Biochemist: The starting design is a 66-residue minibinder against a phosphoesterase from a Chloroflexota bacterium.

The target sequence is: MRIAVLSDTHDNLWALAQALPELRQADVLLHAGDWVAPFTLQRLADGFPKAIHGVFGNNDGERRGLSAFAARYDHVHLYGDFALLDLAGYRVAITHYPELARALAQSPRWDLVVYGHDHQAHEERVGTTLLLNPGELFGGLTGRSTWARVDTETGRVTWHEVPGCA

The binder starts as: GDEEFREFLKKMADRNLKEYAKFFGVDTSNFDADNFDVDKIKDTKKFKYDKKYMKKYAKYYKKYYR

Predicted starting complex, target first:
């Protein structure tokens, strides 16, 4: 399967809108937190009609609003601070926080560990585990708006950048 | 530096207001963020709850990022 991975959207609705046509080519989407506004979640859910699995980040203060908007969609799942998933035998952990992600990646029980928070795109193999930060969709801290796609059959990561974020 | 980041935030705020306008079916081919007012968009029962949240964030973007 093809897994779209994004994080740290921070209400950059334009970057999200630009990414959506290519995001829709994936089979499932993971969001590692810092959505921020409930409308940001709604725009993603409307534009990606397949399973979305998300967690909260440190800037997700509107958790009631985010949860209420997510509840409108049968395909959107919010897990709180972290998620532990089995996607057709592909085992995924999602956490916003880098230190927890690095600790989880030491275990061979996970095929993929996804994180965010520091806005730094990062791809690393830790034994048999892929440790992945998709970077920031926001683009304002690094100057680059990014997300990633994981092919579970090949293990390949394909990087995507939204042009014109500056 | 700080000036570049502030310009990024203003640009993002303008783009976000345009996305809100699109959601409400407003023609955005000549969109002007300075004159966009969510309160002037005609309410329907379908969008009443969504408008409440979007009004909150549209005002937030205008006040703090523009």
């Amino acid at each position: 399967m093809r897994i779209a991975v994004l994080s740290d959207t921070h209400d950059n609705l334009w970057a999200l809108a630009q990414a959506l046509p290519e995001l829709r080519q994936a089979d499932v989407l993971l969001h590692a937190g810092d959505w921020v506004a409930p409308f940001t979640l709604q725009r993603l859910a409307d534009g990606f009609p397949k399973a979305i699995h998300g967690v909260f980040g440190n800037n997700d203060g509107e958790r009631r609003g985010l949860s209420a908007f997510a509840a409108r969609y049968d395909h959107v799942h919010l897990y709180g601070d972290f998620a532990l998933l089995d996607l057709a035998g592909y085992r995924v952990a999602i956490t916003h926080y880098p230190e927890l992600a690095r600790a989880l990646a030491q275990s061979p029980r996970w095929d993929l560990v996804v994180y965010g928070h520091d806005h730094q795109a990062h791809e690393e193999r830790v034994g048999t585990t892929l440790l992945l930060n998709p970077g920031e969709l926001f683009g304002g801290l690094t100057g680059r708006s990014t997300w990633a796609r994981v092919d579970t059959e090949t293990g390949r990561v394909t990087w995507h950048e939204v042009p014109g974020c500056a | 530096g700080d000036e570049e980041f502030r310009e990024f935030l203003k640009k993002m705020a303008d783009r976000n207001l345009k996305e809100y306008a699109k959601f409400f079916g407003v023609d955005t081919s000549n969109f002007d963020a300075d004159n966009f007012d969510v309160d002037k968009i005609k309410d329907t029962k379908k969008f009443k709850y969504d408008k409440k949240y979007m009004k909150k964030y549209a005002k937030y973007y205008k006040k703090y990022y523009r």

How does it sit?

Structural biologist: Every structure and binding effect here is computed from a predicted interface, not measured. On binder helix 1, Phe5, Phe8, Leu9 and Met12 gather around target Phe138, while Asn16, Glu19 and Tyr20 meet target Leu13. Helix 2 covers target Pro38, Phe39 and Phe69, and forms salt bridges with target Glu62 and Arg72.

Biochemist: What does p.Tyr57Phe do in helix 2?

Structural biologist: Predicted affinity falls. Binder Tyr57 rests against target Ala37 and Pro38, and the variant has no reliable placement. The swap removes only a hydroxyl, which suggests that group matters, though the contacts don't show why.

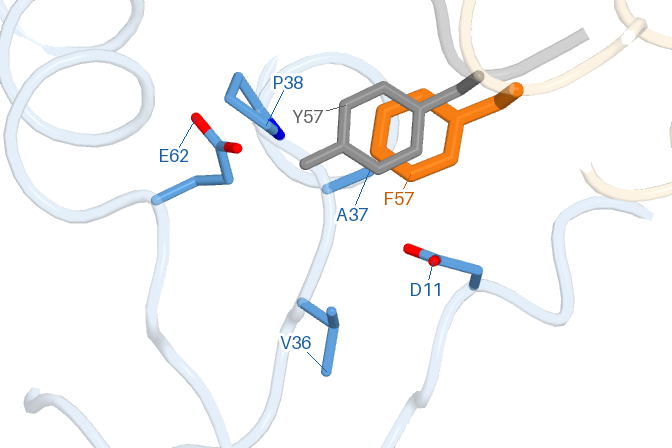
The p.Tyr57Phe swap, with the old side chain gray, the new one orange, and target residues including Ala37 and Pro38 blue. Only one of the repeated predictions is pictured each time, with dashes for its possible hydrogen bonds; the text follows the consensus of the predictions, so the two can differ.

Biochemist: And p.Arg15Trp, in helix 1?

Structural biologist: Predicted binding is essentially unchanged. Arginine touches target Trp14, and tryptophan reaches Leu13 too. However, binder Asn16 loses its hydrogen bond to the target Leu13 backbone, and binder Phe23 leaves target Gln42. The starting sequence remains the working design.

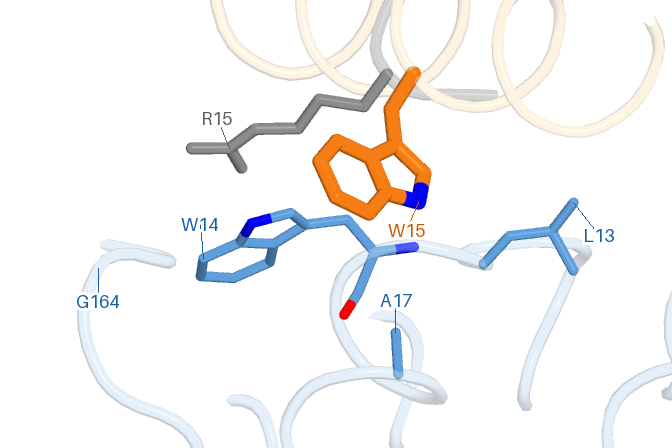
The p.Arg15Trp swap beside target Leu13 and Trp14.

Biochemist: What about p.Arg15Tyr?

Structural biologist: Predicted affinity rises sharply, and this becomes the working design. Tyrosine also lies against target Leu13 and Trp14, with the same losses elsewhere, while binder Met12 gains target Asp11 and binder Tyr53 gains target Glu62. The smaller ring may fit this hydrophobic patch better, but the contacts don't clearly explain its lead over tryptophan.

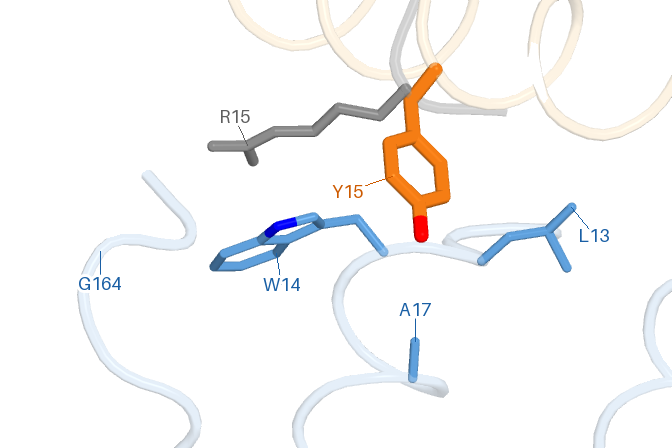
The p.Arg15Tyr swap beside target Leu13 and Trp14.

Biochemist: How does p.Tyr61Asp fare on that background?

Structural biologist: Predicted binding is greatly reduced. Tyr61, on binder helix 2, leans on target Asp11 and hydrogen-bonds to it. The variant's position is uncertain, but aspartate removes the ring and would bring like charges together.

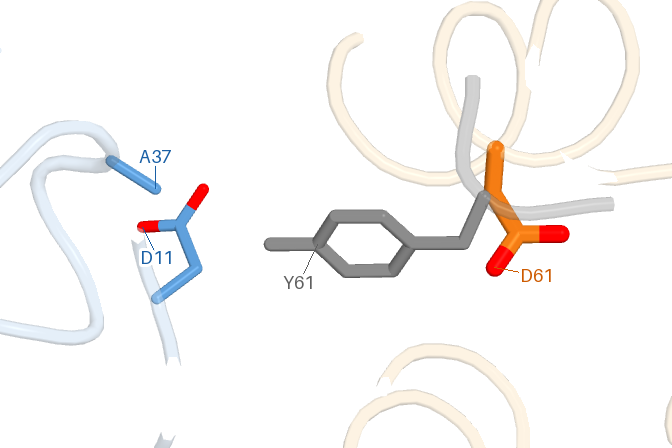
The p.Tyr61Asp swap with target Asp11 and Ala37.

Biochemist: On the same helix, what happens with p.Tyr53Lys?

Structural biologist: Predicted affinity falls steeply. Binder Tyr53 spans target Pro38, Glu62, Gly65 and Phe69, and no dependable arrangement emerges with lysine. A flexible, charged chain probably cannot replace that broad ring, even with a glutamate nearby.

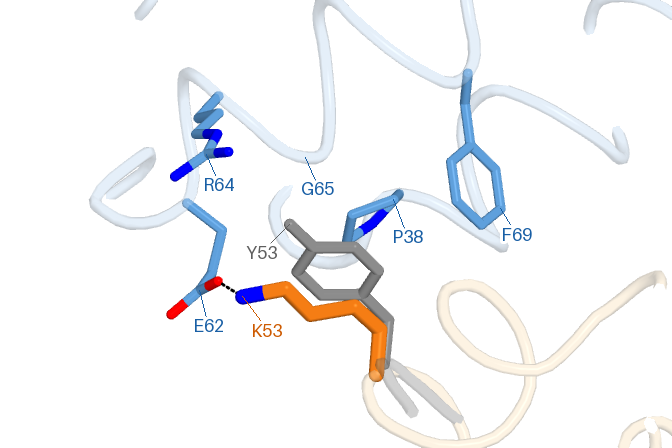
The p.Tyr53Lys swap among target Pro38, Glu62, Gly65 and Phe69.

Biochemist: Back in helix 1, what about p.Asn16Met?

Structural biologist: There is a large fall in predicted affinity. Binder Asn16 touches target Leu13 and hydrogen-bonds to the backbone of target Asp11. Methionine lacks the amide for that bond, which may be why the variant cannot be placed with confidence.

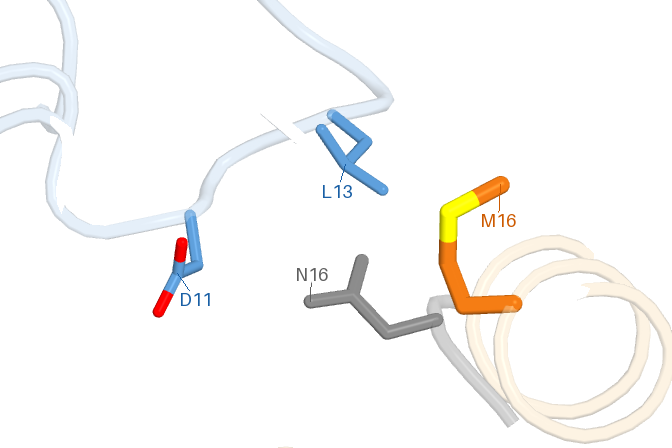
The p.Asn16Met swap near target Asp11 and Leu13.

Biochemist: And p.Glu19Met, a turn along?

Structural biologist: Predicted binding is much reduced. In the working design, Glu19 contacts target Leu13 and forms a salt bridge with target Arg43. The variant yields no trustworthy complex, plausibly because a neutral side chain gives up that charge pairing.

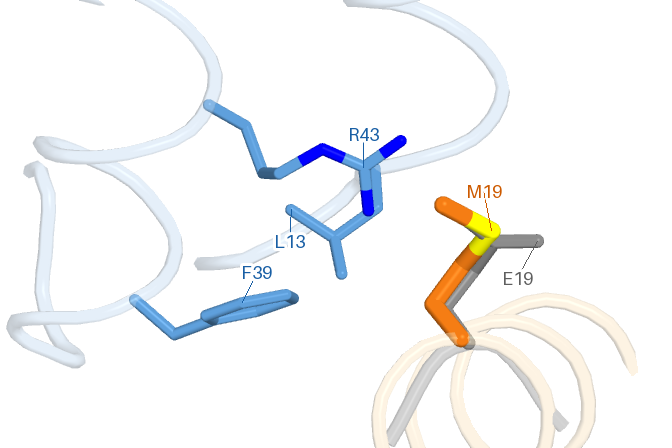
The p.Glu19Met variant laid onto the earlier design's pose, with target Leu13 and Arg43.

Biochemist: What does p.Glu19Lys do?

Structural biologist: Again predicted affinity falls heavily, and the binding geometry is unresolved. Lysine would face target Arg43 with a positive charge, presumably turning attraction into repulsion.

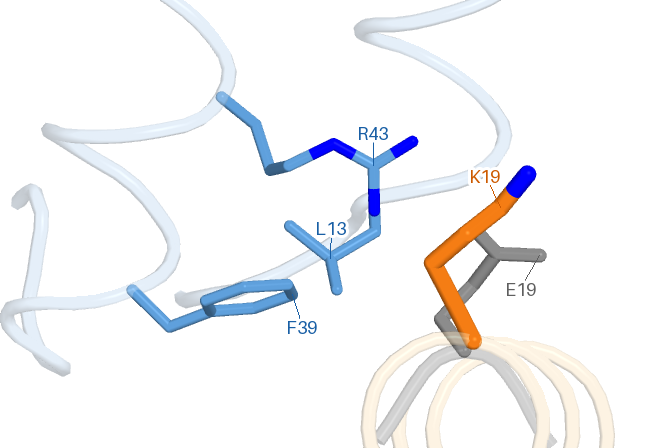
The p.Glu19Lys variant laid onto the earlier design's pose, with target Leu13 and Arg43.

Biochemist: How about p.Tyr57His?

Structural biologist: It strongly reduces predicted binding. Binder Tyr57 now lies across target Val36, Ala37, Pro38 and Glu62, whereas the histidine variant finds no convincing fit. With the phenylalanine result, this suggests the site favors tyrosine's combination of a large ring and a polar tip.

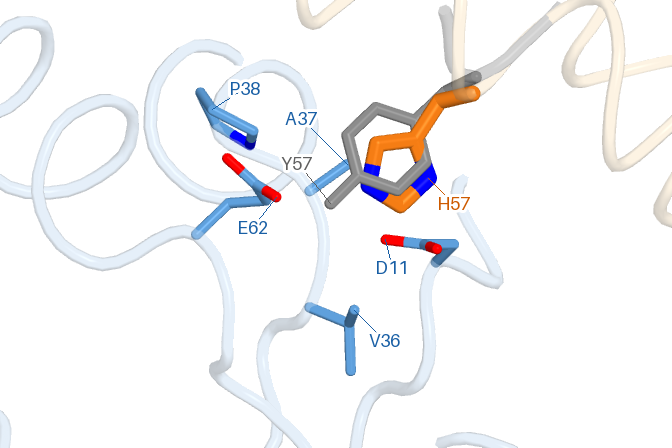
The p.Tyr57His swap with target Val36, Ala37, Pro38 and Glu62.

Biochemist: And p.Met54Glu, also in helix 2?

Structural biologist: Predicted affinity falls a long way. Binder Met54 sits against target Phe39. Where the variant would sit is unclear, but burying a carboxylate against that hydrophobic ring is likely to be costly.

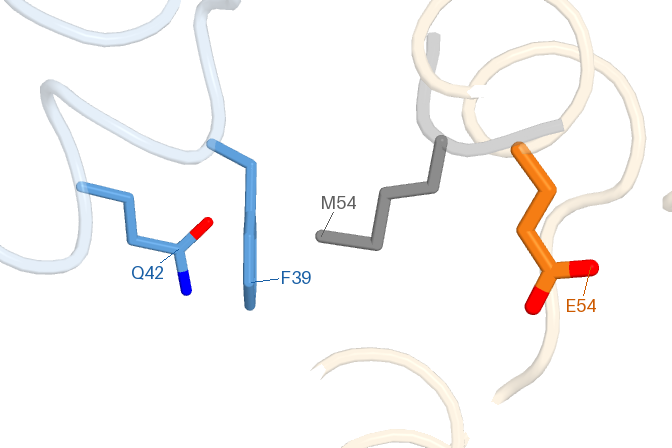
The p.Met54Glu swap near target Phe39 and Gln42.

Biochemist: What comes of p.Phe23Tyr in helix 1?

Structural biologist: Predicted binding is improved, so Tyr23 joins Tyr15 in the working design. Both the old and new rings contact target Phe39. The hydroxyl may suit the polar surroundings, but it shows no hydrogen bond to the target, and the contacts leave the gain unexplained.

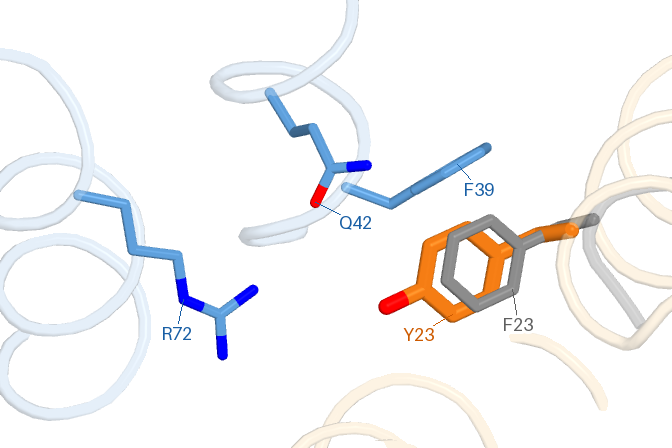
The p.Phe23Tyr swap with target Phe39, Gln42 and Arg72.

Biochemist: How does p.Glu19Asp compare with that design?

Structural biologist: Predicted affinity falls. Aspartate keeps the salt bridge to target Arg43 and adds contact with target Leu13. Elsewhere, binder Asp50 gains target Phe39, but binder Phe8 and Tyr57 lose target Gly164 and Val36, respectively. Perhaps the shorter acid holds its partner only by shifting the interface.

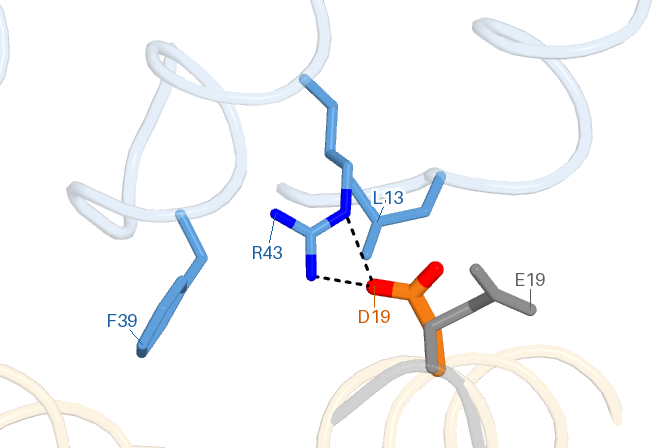
The p.Glu19Asp swap beside target Leu13, Phe39 and Arg43.

Biochemist: Earlier in that helix, what about p.Phe8Arg?

Structural biologist: Predicted binding is reduced. Binder Phe8 nestles among target loop residues Phe138, Gly139, Gly140, Gly164 and Cys165. Arginine keeps only Gly140, hydrogen-bonding to its backbone. Although binder Tyr49 picks up target Ala68 and Phe69, the gains apparently don't repay the lost aromatic packing.

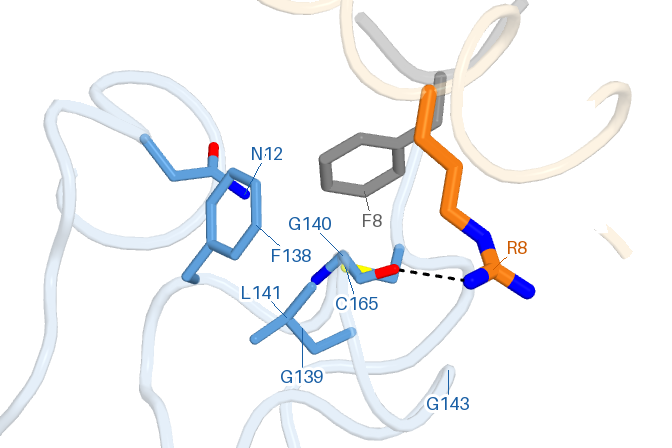
The p.Phe8Arg swap with target Phe138, Gly140 and Cys165.

Biochemist: What happens with p.Asp50Trp in helix 2?

Structural biologist: The swap brings a steep fall in predicted affinity. Binder Asp50 touches target Phe69 and forms a salt bridge with target Arg72. Tryptophan removes the charge and adds bulk, and either could explain why the variant has no well-defined position.

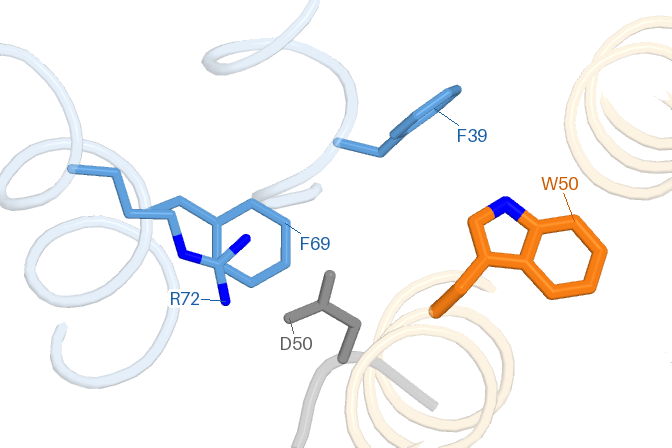
The p.Asp50Trp variant laid onto the earlier design's pose, with target Phe69 and Arg72.

Biochemist: And p.Phe8Ala?

Structural biologist: Predicted binding is severely reduced, with no reliable docking. A methyl group probably leaves empty the space the ring fills between target Phe138 and Cys165. Arginine at least reaches the loop backbone, which may explain its smaller penalty.

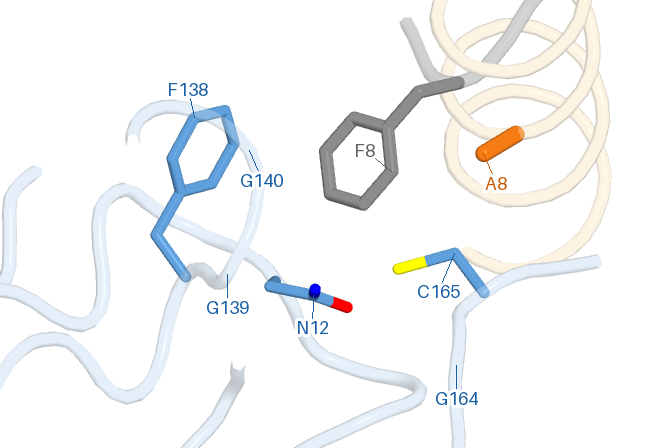
The p.Phe8Ala swap among target Phe138, Gly140, Gly164 and Cys165.

Biochemist: What does p.Phe5Leu do, a turn earlier?

Structural biologist: Predicted affinity holds about level, and the working design keeps Phe5. Leucine meets the same target residues, Phe138, Gly140 and Leu141, so hydrophobic bulk seems sufficient here. Elsewhere, binder Tyr23 gains target Gln42 and binder Tyr57 loses target Val36.

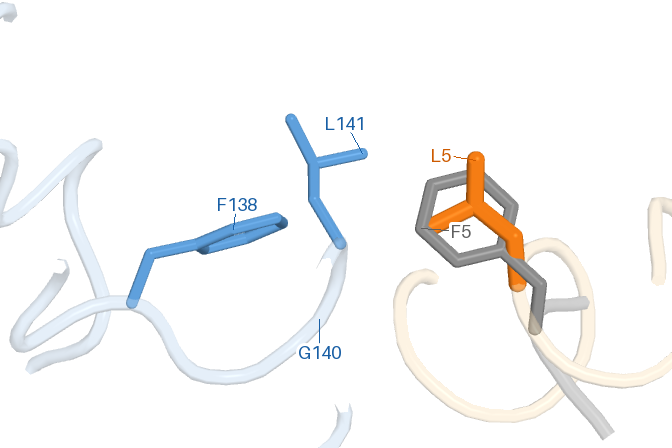
The p.Phe5Leu swap beside target Phe138, Gly140 and Leu141.

Biochemist: Which design comes out best overall?

Structural biologist: The one carrying p.Arg15Tyr/p.Phe23Tyr. Its predicted binding is greatly improved over the start, and its interface is modelled with confidence.

Its sequence is: GDEEFREFLKKMADYNLKEYAKYFGVDTSNFDADNFDVDKIKDTKKFKYDKKYMKKYAKYYKKYYR

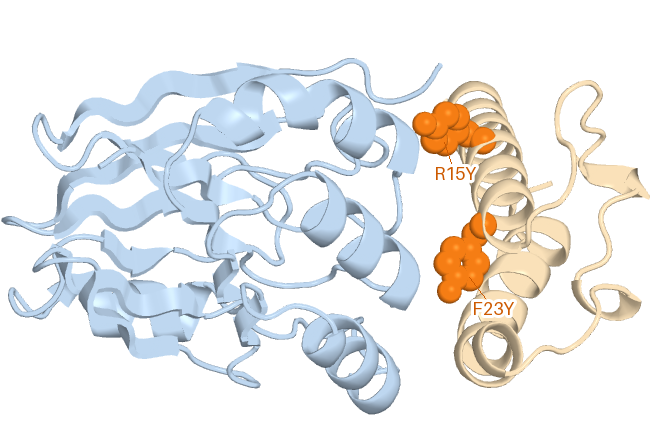
The whole final complex, with the target pale blue, the binder pale orange, and the side chains changed by p.Arg15Tyr/p.Phe23Tyr as orange spheres.

Biochemist: So what does this target want from a binder?

Structural biologist: The predictions favor broad hydrophobic packing with well-placed polar anchors. On binder helix 1, that means Phe8 against the target's Phe138 loop, Tyr15 over target Leu13 and Trp14, and Tyr23 on target Phe39, while position 5 accepts phenylalanine or leucine. On helix 2, they favor Met54 against target Phe39, Tyr53 and Tyr57 around target Pro38, and Tyr61 hydrogen-bonded to target Asp11.

The binder's other anchors are Asn16, bonding to the target Asp11 backbone, and Glu19 and Asp50, paired with target Arg43 and Arg72. The predictions argue against making those anchors hydrophobic, reversing the charge at position 19, or replacing the packing residues with charged or tiny ones. Even close substitutes need care, since aspartate at 19 and phenylalanine at 57 both lower predicted affinity.